Student: The target is ribosomal silencing factor RsfS from Aeromonadales, possibly a single domain of it.

Target sequence: MIINTTNEFDTTAKLQEAAIRSLESSKALDIIAIDVKEHSSITDTMLICTGTSNRHVCAIADRLVDYLAKHGIHGVEVDGTAEGKWVLADLGNVMVHIMQDEARQRYQLENLYRCMAAGIDEQ

Starting nanobody: QVKLEESGGGLVQAGRSLRLSCAASEHDGRLIREGWFRQAPGKERESVAVINLLFGETSYADSVKGRFTISRDNAKKTLYLQMNSLKPEDTAVYYCAAETIDNPNEYSWGQGTQVTVSS

This is the structural model for those sequences.
Amino acid sequence: MIINTTNEFDTTAKLQEAAIRSLESSKALDIIAIDVKEHSSITDTMLICTGTSNRHVCAIADRLVDYLAKHGIHGVEVDGTAEGKWVLADLGNVMVHIMQDEARQRYQLENLYRCMAAGIDEQ
Amino acid sequence: QVKLEESGGGLVQAGRSLRLSCAASEHDGRLIREGWFRQAPGKERESVAVINLLFGETSYADSVKGRFTISRDNAKKTLYLQMNSLKPEDTAVYYCAAETIDNPNEYSWGQGTQVTVSS
């Protein structure tokens, strides 16, 4: 079987691994990956990490976009750069949330998902 | 700033249905949450139905569960509220609300559409 792809990251697992490498190289903090396929209609994987400032958050996002473009993934949508408190990079099957700590603690995306997946109301 | 335009309100007999629509036009970052709120005369604005656009999850006020359904047409950027088995207690101004990633925990609001349910 000849597999004809236009990039190196033709599976969710490969895309996730590549994104994590970029986040690590950009010094993103507290990187977590959550498989959300079972309880999300939007994406397969949620990556969440922390940047230390609005500049750092935006730089992490910019470097991720550049890295993916060099590996054949173009047109990545990025939102939230005007404020730099919470930036979302939409890779399709992988959604990358780059957040300053205040925004991360206030929204608590990972806790919201874990409670939803477990069928448990928040306390 | 996201602009929200509601439509579909009106006068309807109890037990009947209405479908509300809310068109969002983009000028800012991605929408992360959208919903319907309502305000009856002399009462505070209350949440009716909300969809989390990061997960596709929906939530409903207890008073409307099983009767109302929120949905979204992503291609048209339009939010819907299907209101079945309407009761006089559902009479209110219904507001579309949206939250963007640039202003988390802050809703932008439409102008509202009147729903009046007669017995």
């Amino acid at each position: 079987m000849i597999i004809n792809t236009t990039n190196e990251f033709d599976t969710t697992a490969k895309l996730q691994e590549a994104a994590i490498r970029s986040l690590e190289s950009s010094k993103a903090l507290d990187i977590i990956a959550i498989d959300v396929k079972e309880h999300s209609s939007i994406t397969d994987t949620m990556l969440i990490c922390t940047g230390t400032s609005n500049r750092h958050v935006c730089a992490i996002a910019d470097r991720l976009v550049d890295y993916l473009a060099k590996h054949g993934i173009h047109g990545v949508e990025v939102d939230g750069t005007a404020e730099g408190k919470w930036v979302l990079a939409d890779l399709g099957n992988v959604m990358v949330h780059i957040m300053q700590d205040e925004a991360r603690q206030r929204y608590q995306l990972e806790n919201l998902y874990r409670c939803m997946a477990a069928g448990i109301d928040e306390q | 700033q996201v602009k929200l335009e509601e439509s579909g309100g009106g006068l309807v007999q109890a037990g009947r249905s209405l479908r509300l629509s809310c068109a969002a036009s983009e000028h800012d970052g991605r929408l992360i949450r959208e919903g319907w709120f309502r305000q009856a005369p002399g009462k505070e604005r209350e949440s009716v139905a909300v969809i989390n656009l990061l997960f596709g999850e929906t939530s409903y006020a207890d008073s409307v569960k099983g009767r109302f359904t929120i949905s979204r047409d992503n291609a048209k950027k339009t939010l819907y509220l299907q209101m079945n088995s309407l009761k006089p207690e559902d009479t209110a101004v219904y507001y579309c609300a949206a939250e963007t990633i640039d202003n988390p925990n802050e809703y932008s609001w439409g102008q509202g559409t009147q729903v009046t349910v007669s017995s």

Where is the site?

Tutor: It spans target strand residues M46, W86 and L88, helical Y107, Y113 and M116, and nearby loops. Numbering is sequential along each chain. The structures and binding effects are all predictions; none of these binders has been made or tested. Mutated residues are always the binder's, and the partners they touch are the target's.

Student: The first round is N52M+F55L+E57Y, in CDR2. N52 has no steady contact, F55 touches S41, M46, Y113 and M116, and E57 touches M116.

Tutor: The modelled interface improves greatly, making this the working design. M52 reaches W86 and L112, L55 adds L112, and Y57 lies against L112, M116 and E122, hydrogen-bonding to E122's backbone. Replacing polar side chains probably suits this greasy patch.

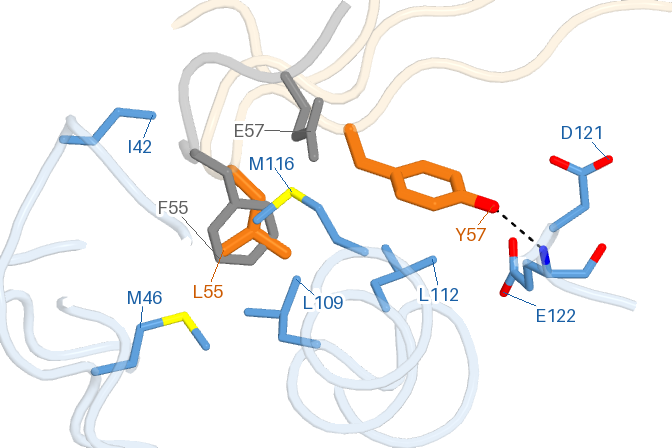
F55L+E57Y near target M46, L112 and M116, with old side chains gray, new ones orange and target residues blue. These views use one predicted model apiece and draw its polar contacts as dashes; only those that persist from model to model count as bonds in the text.

Student: R30Y+L55Y+Y57W? R30, in CDR1, touches L88 and salt-bridges D79 and D90; L55 and Y57 share L112 and M116.

Tutor: The modelled interface holds about level, so the working design stays. The pose shifts: Y55 hydrogen-bonds to H97, W57 covers M46 and L112, and Y30 retains packing without salt bridges. Gains and losses may cancel.

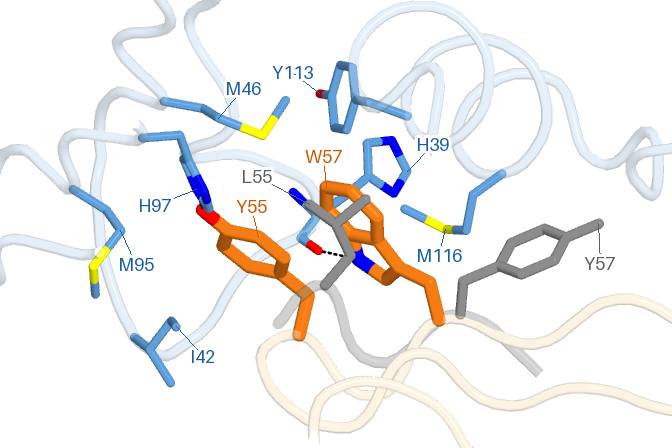
Y57W+L55Y near target M46, H97 and Y113.

Student: L53Y+L55W+P104V? L53 grazes I42, L55 sits against M46 and L112, and P104, in CDR3, against K85 and Y107.

Tutor: The modelled interface deteriorates sharply, with no dependable placement. Added CDR2 bulk may not fit.

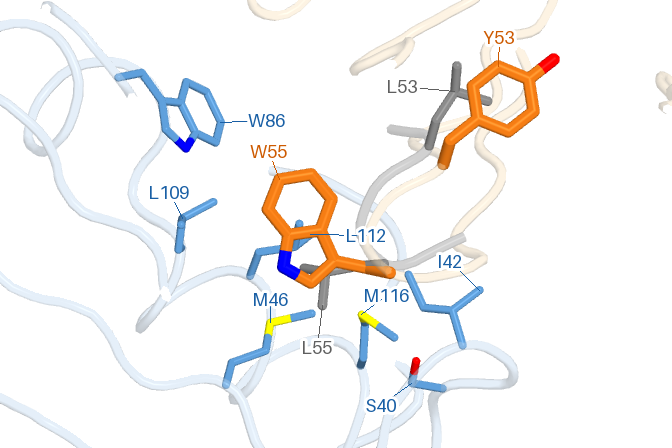
L55W+L53Y near target I42, M46 and L112.

Student: What about R33E+L54G+G56H? R33 brushes Y107, L54 rests on W86, and G56 skims I42 and M116.

Tutor: A large deterioration leaves the modelled interface uncertain. Moving the glycine could reshape CDR2, though the charge reversal may matter too.

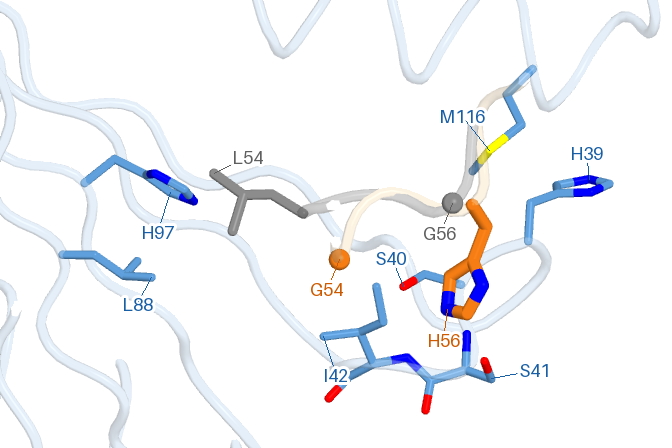
L54G+G56H overlaid on the working pose, near target I42 and H97.

Student: R33K+L55W changes the light Y107 contact and the leucine against M46.

Tutor: The modelled interface deteriorates badly, without a reliable pose. Both L55W variants fare this way, suggesting tryptophan is too large, though neither isolates it.

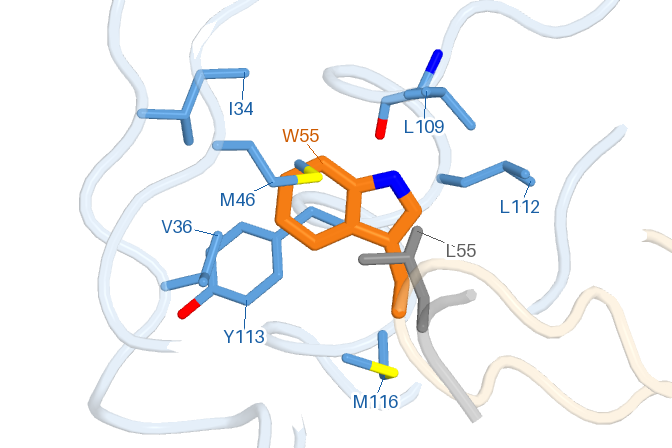
L55W overlaid on the working pose, near target M46, L112 and Y113.

Student: L54I+Y57F+P104D? L54 touches W86, Y57 bonds to E122, and P104 meets K85 and Y107.

Tutor: Here the modelled interface deteriorates. I54 adds H97 and D104 salt-bridges K85, but F57 loses E122 and D104 leaves Y107. The missing hydroxyl and proline ring plausibly outweigh the gains.

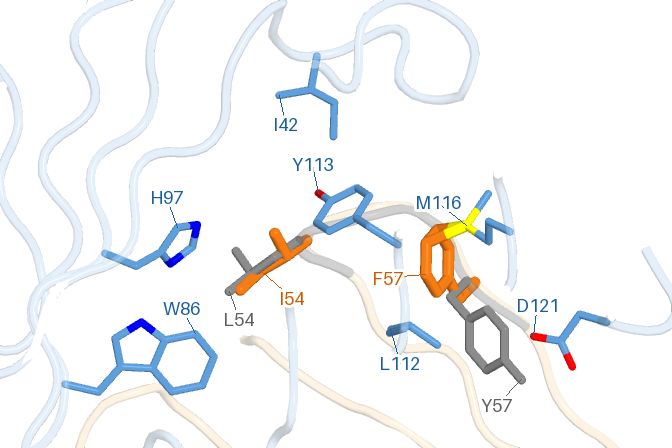
Y57F+L54I near target W86, H97 and M116.

Student: I32M+L55Y+P104L? I32 lies on W86 and Y107, L55 on M46 and L112, and P104 on K85 and Y107.

Tutor: The modelled interface deteriorates. M32 trades Y107 for L88, and L104 trades K85 for W86. Y55 turns toward H97, leaving L112 and Y113, this time without tryptophan at 57 to cover them, which may explain the loss.

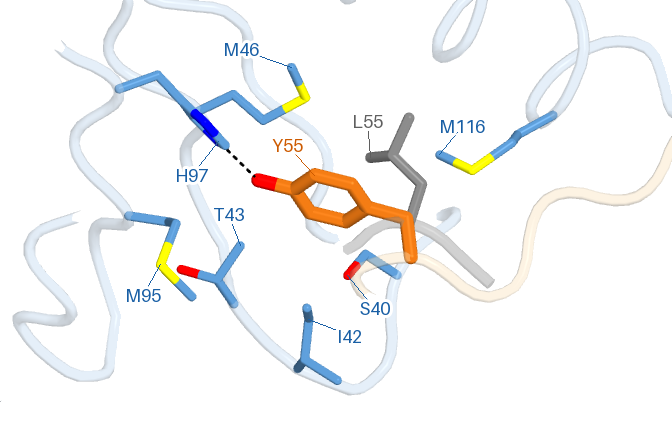
L55Y near target I42, M46 and H97.

Student: L54V+N105D? L54 touches W86; N105 touches R106 and hydrogen-bonds through its backbone to Y107.

Tutor: The modelled interface improves, and both mutations carry forward. V54 sits against H97, while D105 adds a salt bridge to R106. Charge pairing is a likely contributor.

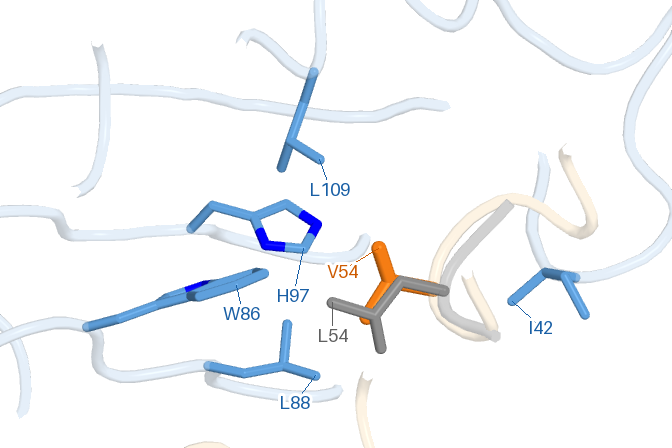
L54V near target W86 and H97.

Student: T58P+D102N? T58 has no consistent partner, and D102 only brushes the G80 to E83 loop.

Tutor: The modelled interface deteriorates, although neither position's contacts change. Binder L55 loses a backbone hydrogen bond to S40, so proline may distort CDR2.

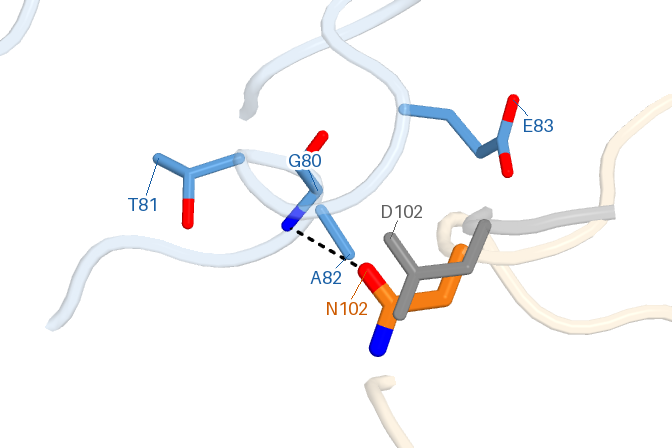
D102N beside target G80 to E83.

Student: R30Y+L55R? R30 pairs with D79 and D90, while L55 nestles against M46, L112 and Y113.

Tutor: The modelled interface deteriorates severely, and no convincing pose emerges. R30Y appeared in the level round, so I suspect arginine's charge among hydrophobic neighbours.

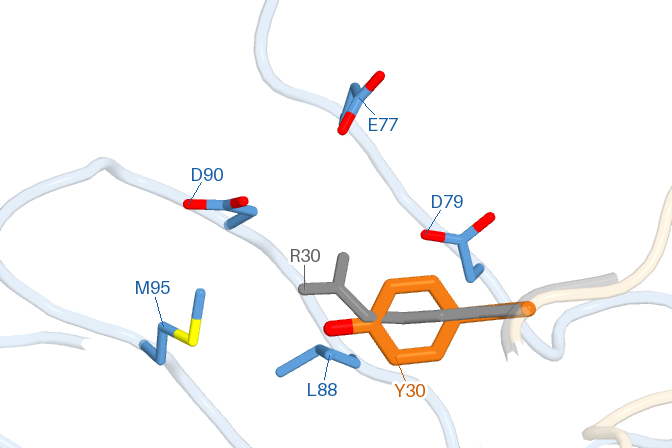
R30Y overlaid on the working pose, near target D79, L88 and D90.

Student: R33F+P104D? Both old residues meet Y107, R33 only faintly, and P104 also meets K85.

Tutor: Again the modelled interface deteriorates steeply, lacking a trustworthy pose. Every R33 replacement so far accompanies such a loss; its slight contact doesn't explain why.

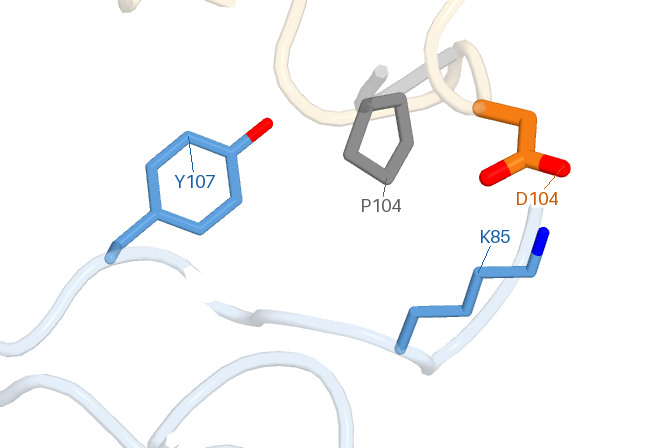
P104D overlaid on the working pose, near target K85 and Y107.

Student: R30S+D102E? R30 has its salt bridges and L88 contact; D102 skims the loop around E83.

Tutor: The deterioration is large, leaving no credible modelled interface. Serine probably forfeits the packing even tyrosine retained, and glutamate may bring negative charge nearer E83.

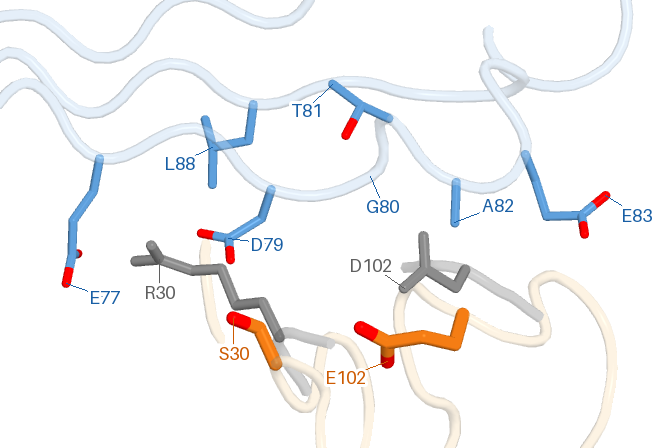
R30S+D102E overlaid on the working pose, near target D79, E83 and L88.

Student: G29S+D102N+Y107K? Binder G29 and binder Y107 lack steady contacts, and D102 grazes that same loop.

Tutor: The modelled interface improves, giving a new working design. N102 settles against G80 and E83, hydrogen-bonding to E83's backbone. S29 stays clear, and K107 lies near the like-charged R106. Removing an acid beside E83 may help, but D102N also appeared in a deteriorating round, so its partners matter.

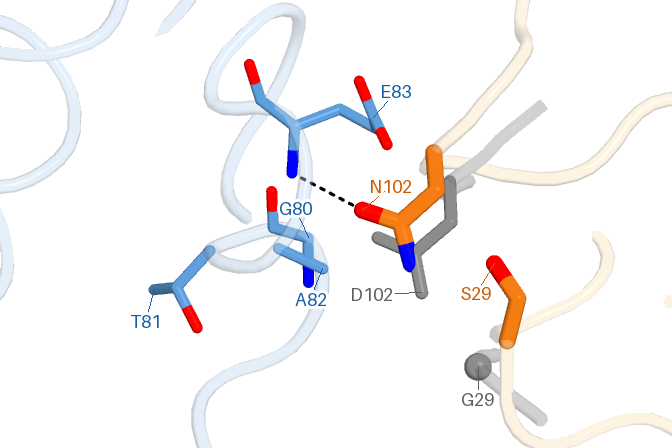
D102N+G29S, with target G80 to E83.

Student: M52Y+D105Y? M52 now touches target Y107 and L112, and D105 now salt-bridges K85.

Tutor: The modelled interface improves, and both are kept. Y52 retains L112 and hydrogen-bonds to E122. Y105 spreads across K85, E102, A103 and R106, bonding to the last two. Rings combining packing with hydrogen bonds seem to outweigh the salt bridge.

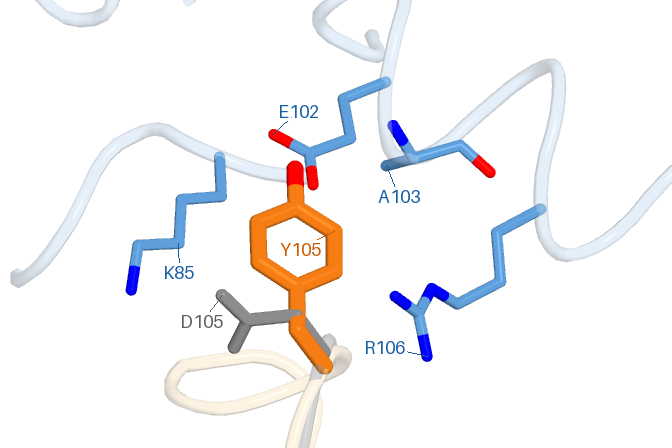
D105Y near target K85, E102, A103 and R106.

Student: V50I+L53I+P104S? V50 brushes E122, L53 brushes I42, and P104 rests on K85 and target Y107.

Tutor: The modelled interface deteriorates greatly. I50 loses its contact, I53 still grazes I42, and S104 keeps only Y107. Binder Y52 lets go of E122 and V54 of H97, suggesting these modest substitutions unsettle CDR2.

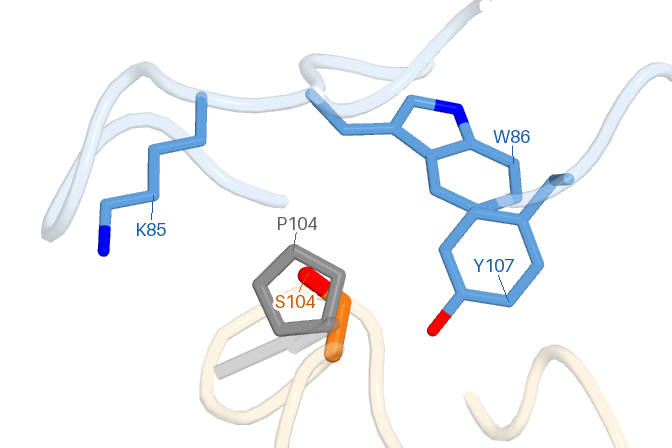
P104S near target K85, W86 and Y107.

Student: Y52W+P104Y? Y52 holds L112 and E122; P104 has K85 and Y107.

Tutor: The modelled interface suffers a major deterioration, with no secure pose. The larger rings may crowd the site.

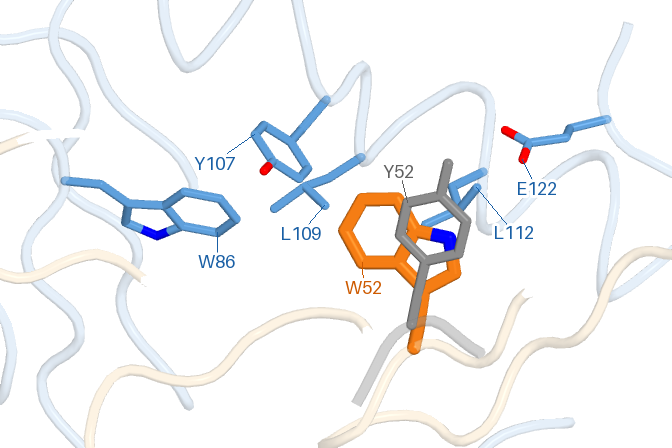
Y52W overlaid on the working pose, near target L112 and E122.

Student: Y52W+L55Y+P104Q? Y52 and P104 have those same partners, and L55 touches V36, S40, M46, L112 and Y113.

Tutor: The modelled interface deteriorates sharply. W52 keeps E122 and adds Y107 and L109, while Y55 gains H97 but leaves L112 and Y113. Q104 loses K85 and the backbone bond to Y107. Broader contact apparently cannot replace the earlier fit.

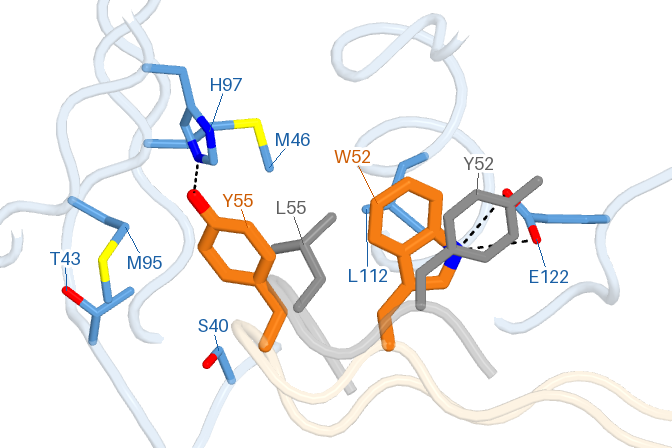
L55Y+Y52W near target M46, H97, L112 and E122.

Student: Which design is best overall?

Tutor: The one completed by M52Y+D105Y, with a confident modelled interface greatly improved over the start: QVKLEESGGGLVQAGRSLRLSCAASEHDSRLIREGWFRQAPGKERESVAVIYLVLGYTSYADSVKGRFTISRDNAKKTLYLQMNSLKPEDTAVYYCAAETINNPYEKSWGQGTQVTVSS

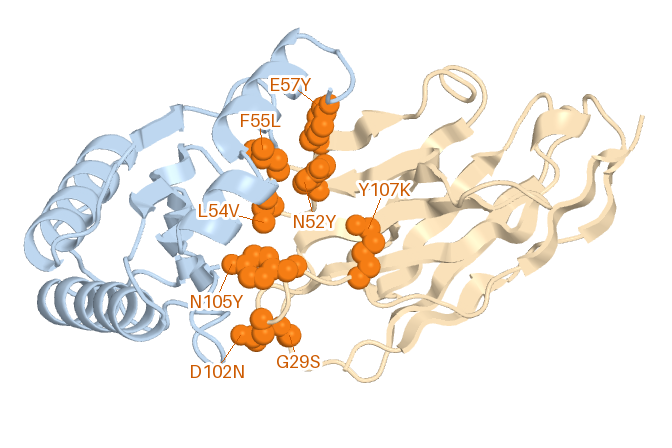
The final complex, with target pale blue, binder pale orange and side chains differing from the start as orange spheres.

Student: What does this target want from a binder?

Tutor: The predictions favor hydrophobic cover edged with hydrogen bonds, though mutations always came in groups, so individual credit is inferred. In CDR2, that means leucine at 55 against target M46, L112 and Y113, valine at 54 beside H97, and tyrosines at 52 and 57 covering L112 and bonding toward E122. Binder R30 pairs with target D79, while binder I32 and I101 cover W86. In CDR3, they favor neutral asparagine at 102 beside E83, proline at 104 against target Y107, and tyrosine at 105 across K85 and R106.

They disfavor tryptophan or arginine at 55, tryptophan at 52 and proline at 58. Every variant replacing binder R33, L53 or P104 also deteriorates in the modelling, so even lightly touching residues deserve caution.